Minibinder variants against a bacterial OB-fold protein

The starting design was an 89-residue minibinder that laid two helices against the strands and adjoining loops of its target, a bacterial OB-fold nucleic acid binding domain-containing protein. Nothing was measured in the lab; all structures and binding effects were computed.

Target sequence: MALAACVILWTIPAIAHHSFAAEFDANKPVTMKGFVTKVEWTNPHVWFYINVKNQDGTTSNWGFEMGPPHGLQARGWKRETMKLGDEVIVAGTLAKNGSNRGNARTVTMASTGQKLGAGSSEAETP

Starting binder sequence: SIIRIILIILIIINIIIMYETRREFRSLEKQYEILDRRLREQAETPREKRDIRRILRQVRRDRREDRRESRIQYLIILIKIIITIILLA

A model of the two together, with the target as the first chain:
């Protein structure tokens, strides 16, 4: 009882669950610029959301999938690298289902020009 | 005793976690302020202001949820420390 409670307390992060498999279309590349509104630093994939101002003056909320935290950290990411309010340029591919979602391949920090690889290891190279 | 040493170590660990939780909360609050400013600066026309108000409502909801989660986490840490102090006596 006490040992199980201690394990549960030290593993408070939610059990990683399989997200519904969002399929992304390599034939629908996208590049967008916007302000980060939310970051979900979780397994099996990190998600972040940006607010994009369209040319017609409306705004759109977009969600992008990145690789898992460990893979991103190997590429120079930290939990704190992307903060709310940061302006970022996201290059990636759109979801097949027409939703405002995509798979981020790279993220560029507009303030510094720093460019970071965001895709899974399979998506980038072997 | 060995038990007393273990309890003291647990207290220290939980104090460190509490400090990091407060630091993370302050950082996140600063980020929400920056985001609020940048979204408001983005809107120039009445249409854009309406769009931004919708986004700001979602951001404010997220901020309230993050505050609540931080308060709950802080309370749990405080309860752990109190229980450990009672066991030390």
């Amino acid at each position: 009882m006490a040992l199980a409670a201690c394990v549960i307390l030290w593993t408070i992060p939610a059990i990683a669950h399989h997200s519904f498999a969002a399929e992304f279309d390599a034939n629908k590349p996208v590049t967008m610029k916007g302000f980060v509104t939310k970051v979900e630093w979780t397994n099996p994939h990190v998600w972040f959301y940006i607010n994009v101002k369209n040319q017609d003056g409306t705004t759109s909320n977009w969600g992008f999938e990145m690789g898992p935290p460990h893979g991103l950290q190997a590429r120079g990411w930290k939990r704190e690298t992307m903060k709310l309010g940061d302006e970022v340029i996201v290059a990636g591919t759109l979801a097949k289902n027409g939703s405002n979602r995509g798979n981020a391949r790279t993220v560029t920090m507009a303030s510094t020009g720093q460019k970071l690889g965001a895709g899974s290891s399979e998506a980038e190279t072997p | 005793s060995i038990i007393r040493i273990i309890l003291i170590i647990l207290i220290i660990i939980n104090i460190i976690i509490m400090y990091e939780t407060r630091r993370e909360f302050r950082s996140l609050e600063k980020q929400y302020e920056i985001l609020d400013r940048r979204l408001r600066e983005q809107a120039e026309t009445p249409r854009e202001k309406r769009d931004i108000r919708r986004i700001l409502r979602q951001v404010r909801r997220d901020r309230r949820e993050d505050r609540r989660e931080s308060r709950i986490q802080y309370l749990i840490i405080l309860i752990k420390i109190i229980i450990t102090i009672i066991l030390l006596a």

On the binder's first helix, Leu28, Gln31, Tyr32 and Leu35 gathered around target Leu84, and Gln31 hydrogen bonded to its backbone. Binder Arg38 rested on target Phe35 and bonded to the backbone of target Gly85. Further along, binder Leu39 touched target Asn51, while binder Gln42 met target Phe35, Asn51 and Lys53. On the second helix, Glu48 formed a salt bridge with target Lys53, and Asp51 bonded to the backbone of target Thr59.

Each variant was made from, and compared with, the best design up to that point, called the reference. All mutations were in the binder.

Variant 1 changed Glu20 to Asp and Glu24 to His, which was predicted to stabilize the complex. Position 20 had no lasting contact with the target before or after, and His24 only grazed target Arg79, so the contacts offered little explanation. Both first-helix mutations were carried forward.

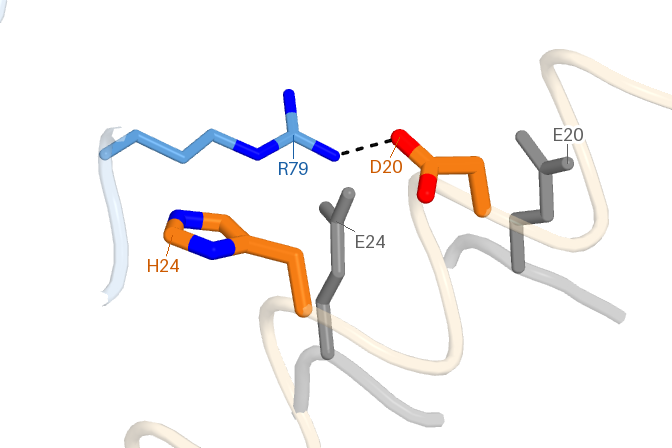
Glu20 to Asp and Glu24 to His with target Arg79, showing old side chains in gray, new ones in orange and the target residue in blue. Each close-up shows one of several predicted models, with close polar atoms joined by dashes; the text goes by what most predictions agree on, which may be fewer bonds.

Variant 2 changed Asp51 to Asn and Asp62 to Gly, and the binder's modelled grip loosened. Position 51 gave up its hydrogen bond to the backbone of target Thr59, and glycine could not keep the salt bridge that Asp62 had made with target Lys38. Losing these second-helix links probably outweighed a new bond from binder Lys80 to the backbone of target Trp10. The reference was retained.

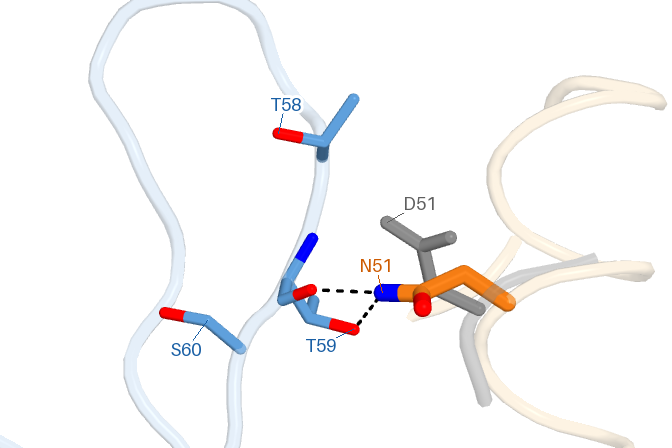
Asp51 to Asn near target Thr58, Thr59 and Ser60, with the old binder laid onto the new pose.

With Leu35 to Ile, Glu48 to Asp and Asp51 to Glu, predicted affinity for variant 3 went down. Ile35 kept target Thr37 and Leu84 but exchanged target Gly85 for Phe35. The shorter Asp48 bonded to target Thr59 and no longer paired with target Lys53, while Glu51 only brushed the surface. The lost salt bridge was a plausible cost, though no mutation was tested alone. None was kept.

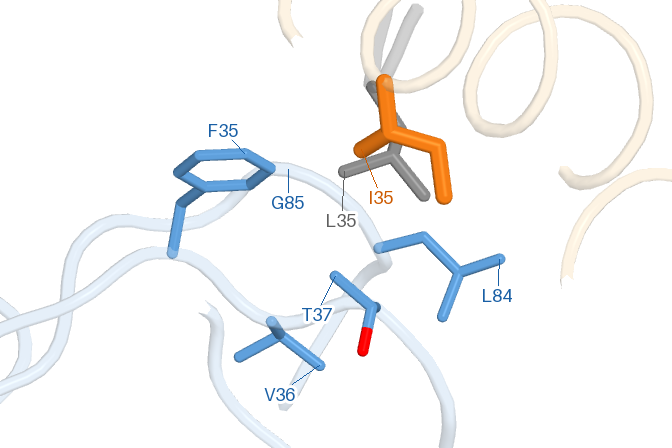
Leu35 to Ile among target Phe35, Val36, Thr37, Leu84 and Gly85.

Variant 4, carrying Asp20 to Gln, Gln31 to Val and Gln42 to Asp, fell far below the reference in predicted binding. It could not be placed reliably on the target, so its contacts were unknown. Valine has no amide to repeat the bond from Gln31 to the backbone of target Leu84, and aspartate may have been too short to bond to target Asn51 as Gln42 had. The variant was dropped.

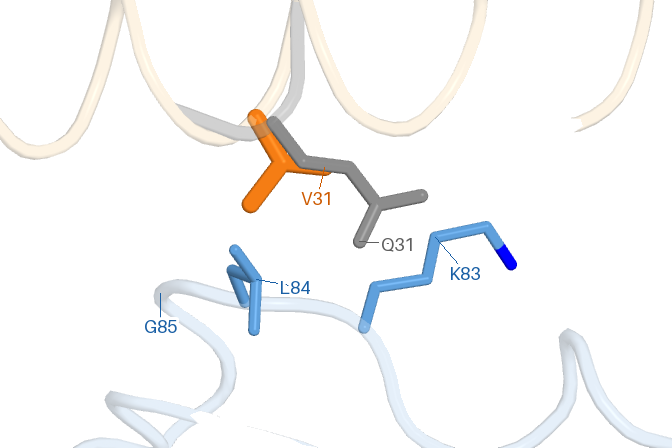
Gln31 to Val beside target Lys83, Leu84 and Gly85, with the variant laid onto the earlier pose.

Variant 5 combined Ile52 to Glu, Ile55 to Leu and Gln58 to Thr, and its computed interface was worse than that of the reference. Ile55 had leaned on target Thr59, whereas Leu55 lay against target Thr37 and Asn51. Binder Leu39 and Gln42 both lost their contacts with that asparagine, suggesting that the leucine disturbed its neighbours. Positions 52 and 58 lost only faint contacts. The reference stood.

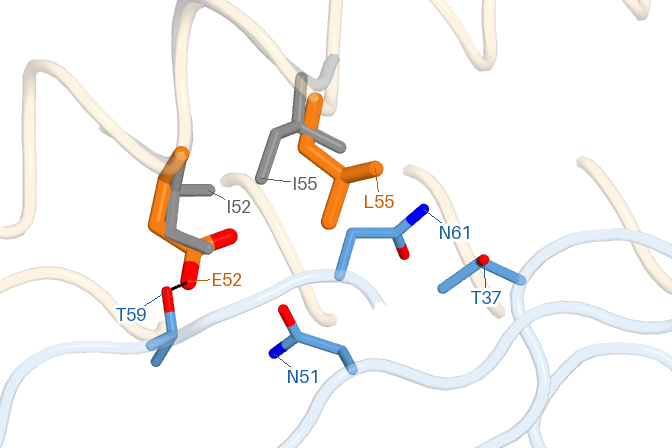
Ile55 to Leu and Ile52 to Glu near target Thr37, Asn51, Thr59 and Asn61, with the old binder laid onto the new pose.

In variant 6, Leu39 to Ser and Arg47 to Asn were predicted to destabilize the complex. The small serine no longer reached target Asn51, and the bond from binder Gln42 to that residue also disappeared. Arg47 had only skimmed target Thr58, so the missing leucine packing seemed the likelier cause. Neither mutation was kept.

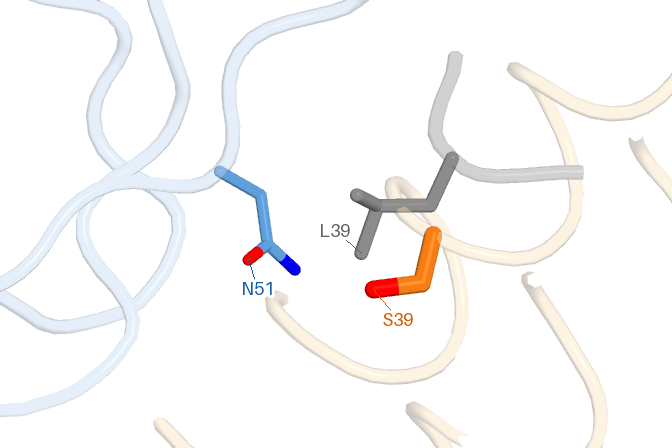
Leu39 to Ser beside target Asn51.

Variant 7 changed Asp20 to Ala, Gln31 to Ile and Asp62 to Lys, and its predicted grip loosened greatly. No dependable pose emerged. Isoleucine removed the amide that had bonded to target Leu84, and lysine put a positive charge where aspartate had paired with target Lys38. Either could have hurt, and the variant was discarded.

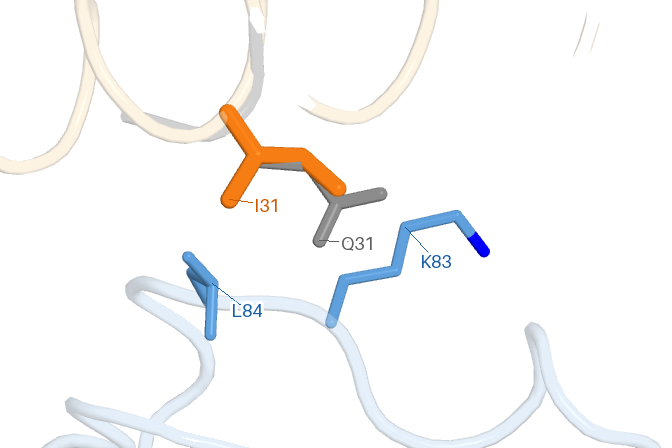
Gln31 to Ile beside target Lys83 and Leu84, with the variant laid onto the earlier pose.

For variant 8, with Gln31 to Asp, Gln42 to Asp and Ile55 to Asn, predicted affinity dropped sharply. Its placement was too uncertain to show contacts. Aspartate is shorter than glutamine and normally cannot donate a side-chain hydrogen bond, which may have cost the links to target Leu84 and Asn51. The isoleucine that had covered target Thr59 was also gone. Nothing was carried forward.

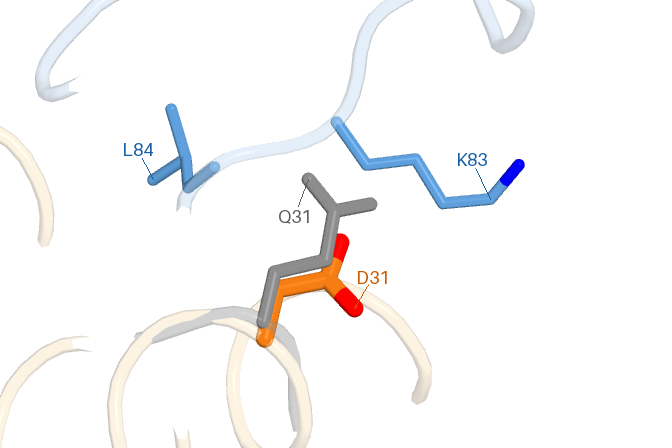
Gln31 to Asp beside target Lys83 and Leu84, with the variant laid onto the earlier pose.

Variant 9, carrying Gln31 to Val, Leu35 to Phe and Arg38 to His, was predicted to bind far less well than the reference. The original side chains had together held the stretch around target Leu84 and Gly85 through packing and bonds to its backbone. Replacing them all presumably spoiled that fit, although there was no trustworthy pose to show how. It was set aside.

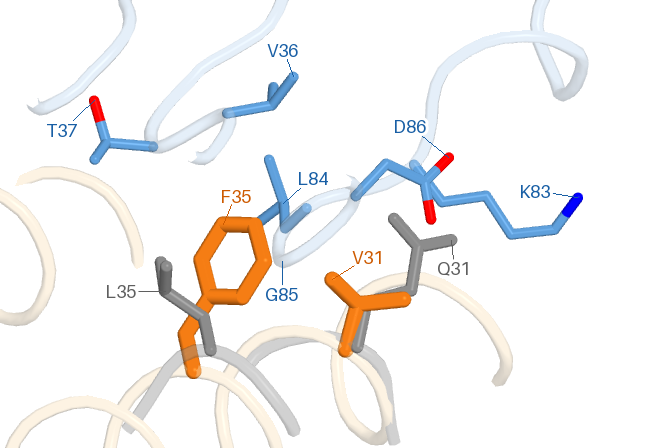
Leu35 to Phe and Gln31 to Val near target Thr37, Lys83, Leu84 and Gly85, with the variant laid onto the earlier pose.

Variant 10 combined Asp51 to Glu, Arg54 to Lys and Ile55 to Ser, and its computed interface was better than that of the reference. Where isoleucine had simply rested on target Thr59, Ser55 hydrogen bonded to both Asn51 and Thr59 of the target. A small hydroxyl appeared to suit this polar strand surface. Glu51 lay against target Thr58 without the former backbone bond, and Lys54 made no persistent contact. The credit could not be divided, and all three mutations entered the reference.

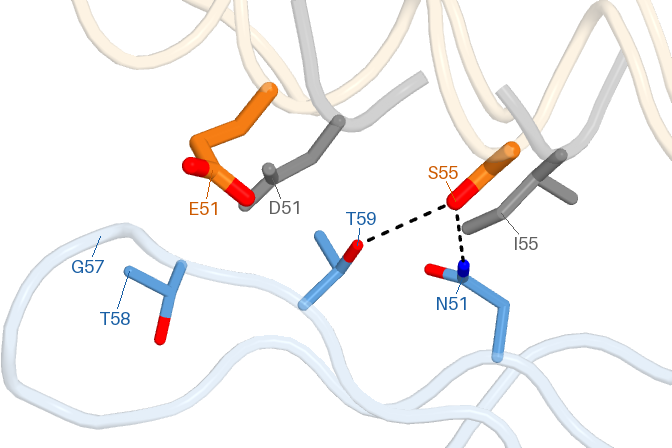
Asp51 to Glu and Ile55 to Ser with target Asn51, Gly57, Thr58 and Thr59.

In variant 11, Leu28 to Glu, Glu33 to Arg and Ser55 to Ile strongly destabilized the modelled complex. Glu28 put a charge against hydrophobic target Leu84, Ile55 forfeited the serine's hydrogen bonds, and position 33 stayed out of the interface. The binder shifted, losing the bonds from Gln31 to target Leu84 and from Gln42 to target Asn51. Since earlier designs had accommodated Ile55, the glutamate was suspected in the shift. The variant was rejected.

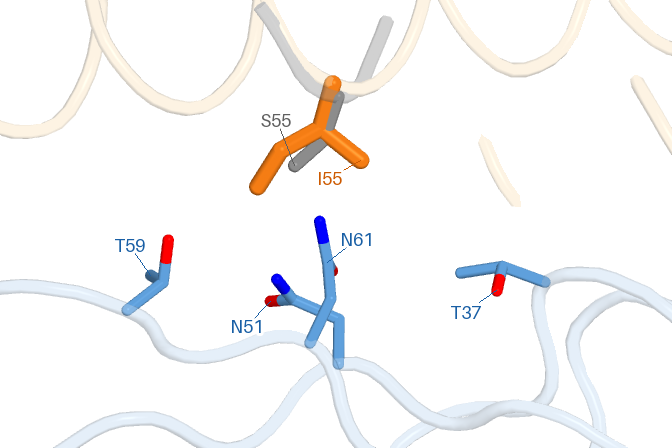
Ser55 to Ile among target Thr37, Asn51, Thr59 and Asn61.

Variant 12 changed Arg38 to Phe and Ser55 to Leu, leaving the predicted grip much looser. Phe38 kept neither the arginine's contact with target Phe35 nor its bond to target Gly85. Leu55 touched target Phe35 and Asn51 but could not replace the serine's bonds. Binder Leu35 also came away from target Thr37, Leu84 and Gly85, so the damage appeared to spread beyond the mutated sites. Neither mutation was kept.

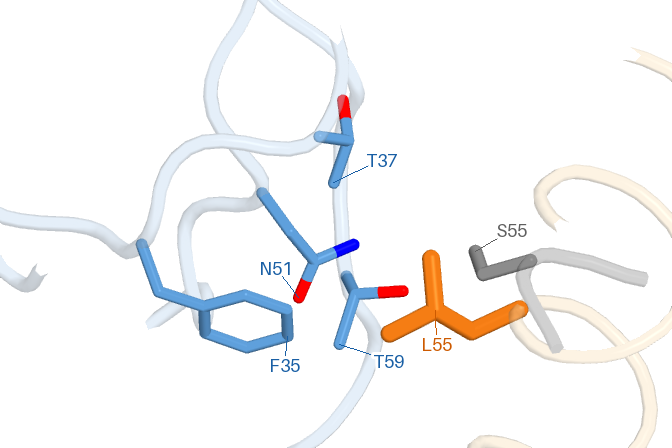
Ser55 to Leu among target Phe35, Thr37, Asn51 and Thr59.

With Arg38 to Lys and Gln42 to Ala, predicted affinity for variant 13 stayed about the same. Both new residues still lay on target Phe35, and Ala42 kept the bond to target Lys53, which came from the binder's backbone. Bonds to target Gly85 and Asn51 were lost, perhaps offset by a new one from binder Glu51 to the backbone of target Thr59. The reference did not change.

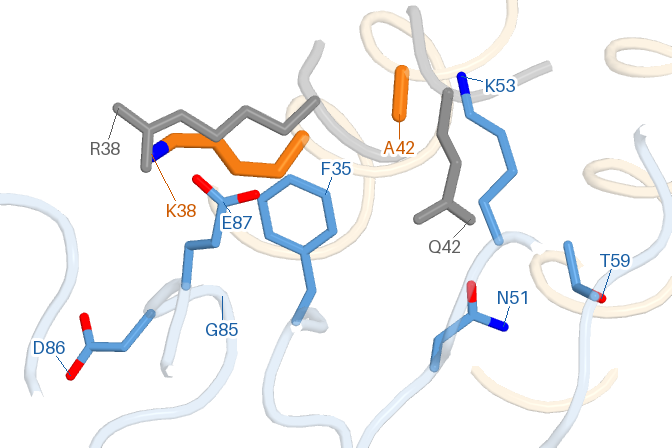
Gln42 to Ala and Arg38 to Lys with target residues including Phe35, Asn51, Lys53 and Gly85.

Variant 14, carrying Gln42 to Phe and Arg47 to Leu, greatly underperformed the reference in predicted binding. Phe42 still met target Phe35 and Lys53 but had no bond to target Asn51, and Leu47 lost the arginine's bond to the backbone of target Asp56. Binder Ser55 also let go of target Thr59. As alanine had been tolerated at position 42, the ring's bulk or the loss of Arg47 seemed more likely to matter than the missing amide. The variant was dropped.

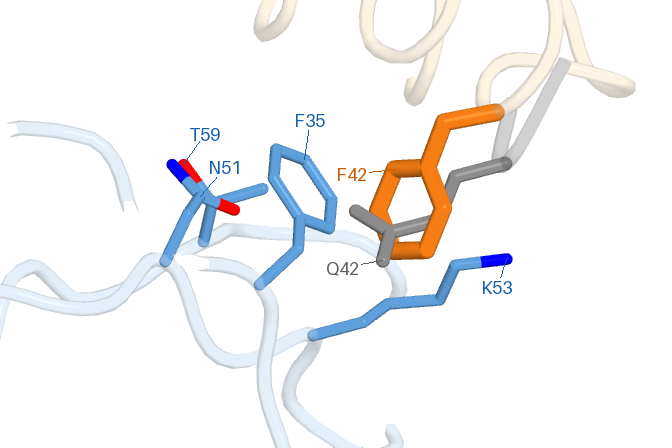
Gln42 to Phe among target Phe35, Asn51, Lys53 and Thr59.

Variant 15 combined Gln42 to Ala, Arg53 to Pro and Asp62 to Asn, and its computed interface improved on the reference. Ala42 again kept its hold on target Phe35 and Lys53, and position 53 remained out of contact. Asp62 had by now only grazed target Lys38, whereas Asn62, whose amide can donate a hydrogen bond, engaged the backbone of target Thr37. Binder Glu51 also gained bonds to the backbone and side chain of target Thr59. These additions may have explained the gain, and all three mutations were adopted.

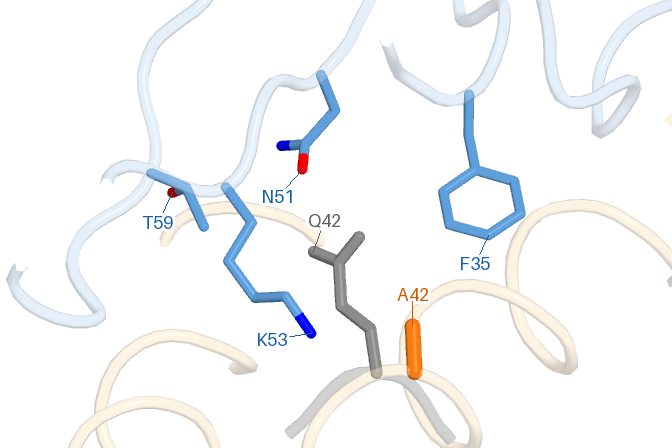
Gln42 to Ala among target Phe35, Asn51, Lys53 and Thr59.

In variant 16, Ile17 to Arg, Arg50 to Glu and Ser70 to Ala left the predicted stability of the complex essentially unchanged. None of these positions engaged the target steadily before or after, which was probably why even a charge reversal mattered little. The reference was retained.

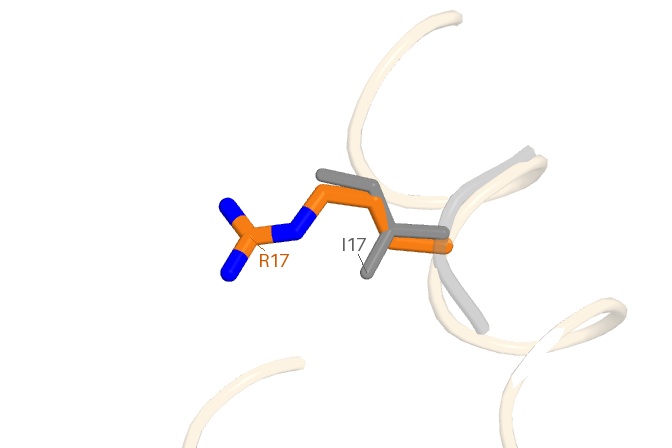
Ile17 to Arg, with the old binder laid onto the new pose and no target residue near enough to draw.

Variant 17 changed Gln31 to Glu, Arg47 to His and Gln58 to Thr, and its modelled grip weakened severely. No reliable pose was found. Glutamate has nearly the shape of glutamine but lacks its donor group, suggesting that shape alone was not enough beside target Leu84. However, the arginine that had rested on target Gly57 was removed at the same time. The variant was discarded.

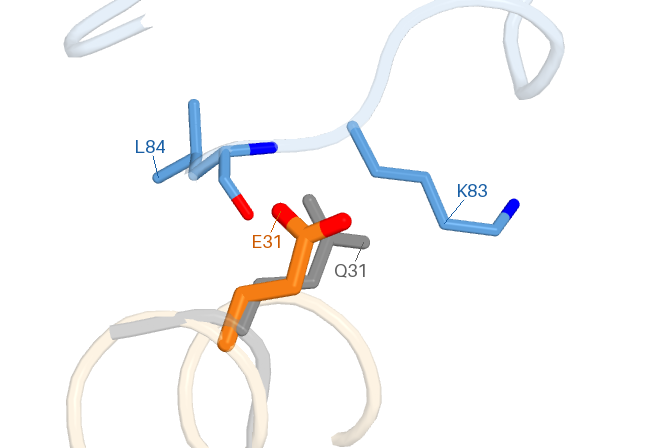
Gln31 to Glu beside target Lys83 and Leu84, with the variant laid onto the earlier pose.

For variant 18, with Gln31 to Asp, Arg47 to Ser and Glu48 to Trp, predicted affinity fell steeply. Its position on the target was again uncertain. The mutations removed the amide bonded to target Leu84, the arginine on target Gly57 and the acid paired with target Lys53, probably weakening the hold of both helices. None was kept.

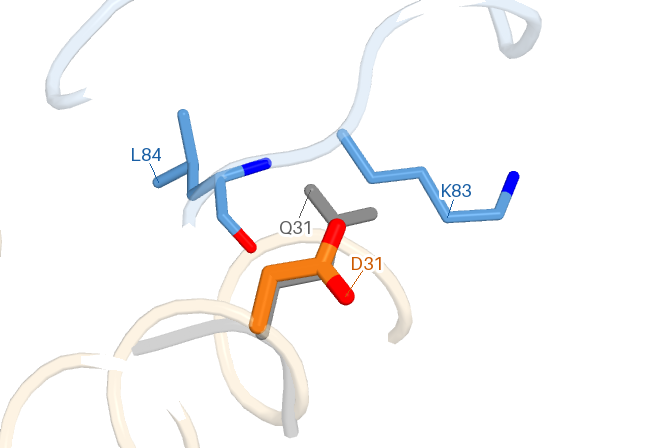
Gln31 to Asp next to target Lys83 and Leu84, with the variant laid onto the earlier pose.

The best design overall was variant 15, which had a confidently modelled interface and was predicted to bind far better than the start. It carried Glu20 to Asp, Glu24 to His, Gln42 to Ala, Asp51 to Glu, Arg53 to Pro, Arg54 to Lys, Ile55 to Ser and Asp62 to Asn.

Final binder sequence: SIIRIILIILIIINIIIMYDTRRHFRSLEKQYEILDRRLREAAETPREKREIPKSLRQVRRNRREDRRESRIQYLIILIKIIITIILLA

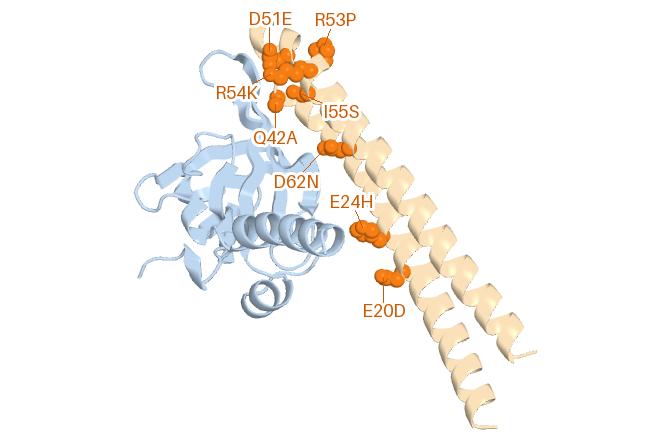
The whole final complex, with the target in pale blue, the binder in pale orange and side chains that differ from the start as orange spheres.

On the binder's first helix, the predictions favored hydrophobic Leu28, Tyr32 and Leu35 around target Leu84, with Gln31 bonding to its backbone. Every variant that replaced Gln31 lacked a reliable pose, although each also carried other mutations. Target Phe35 was best covered by a long basic side chain at binder position 38, leucine at 39, and alanine or glutamine at 42.

On the second helix, the predictions favored polar partners: Glu48 for target Lys53, an acid at 51 for target Thr59, a small hydroxyl at 55 for target Asn51 and Thr59, and an amide at 62 for the backbone of target Thr37. In the final model, binder Arg47, Lys54 and Glu65 added contacts with target Gly57, Thr59 and Lys38, respectively. As far as grouped mutations could show, the things to avoid in the binder were replacing Gln31 or Glu48, placing an acid at 28, shrinking Leu39, putting aromatic rings at 38 or 42, and returning a bulky hydrophobic side chain to 55.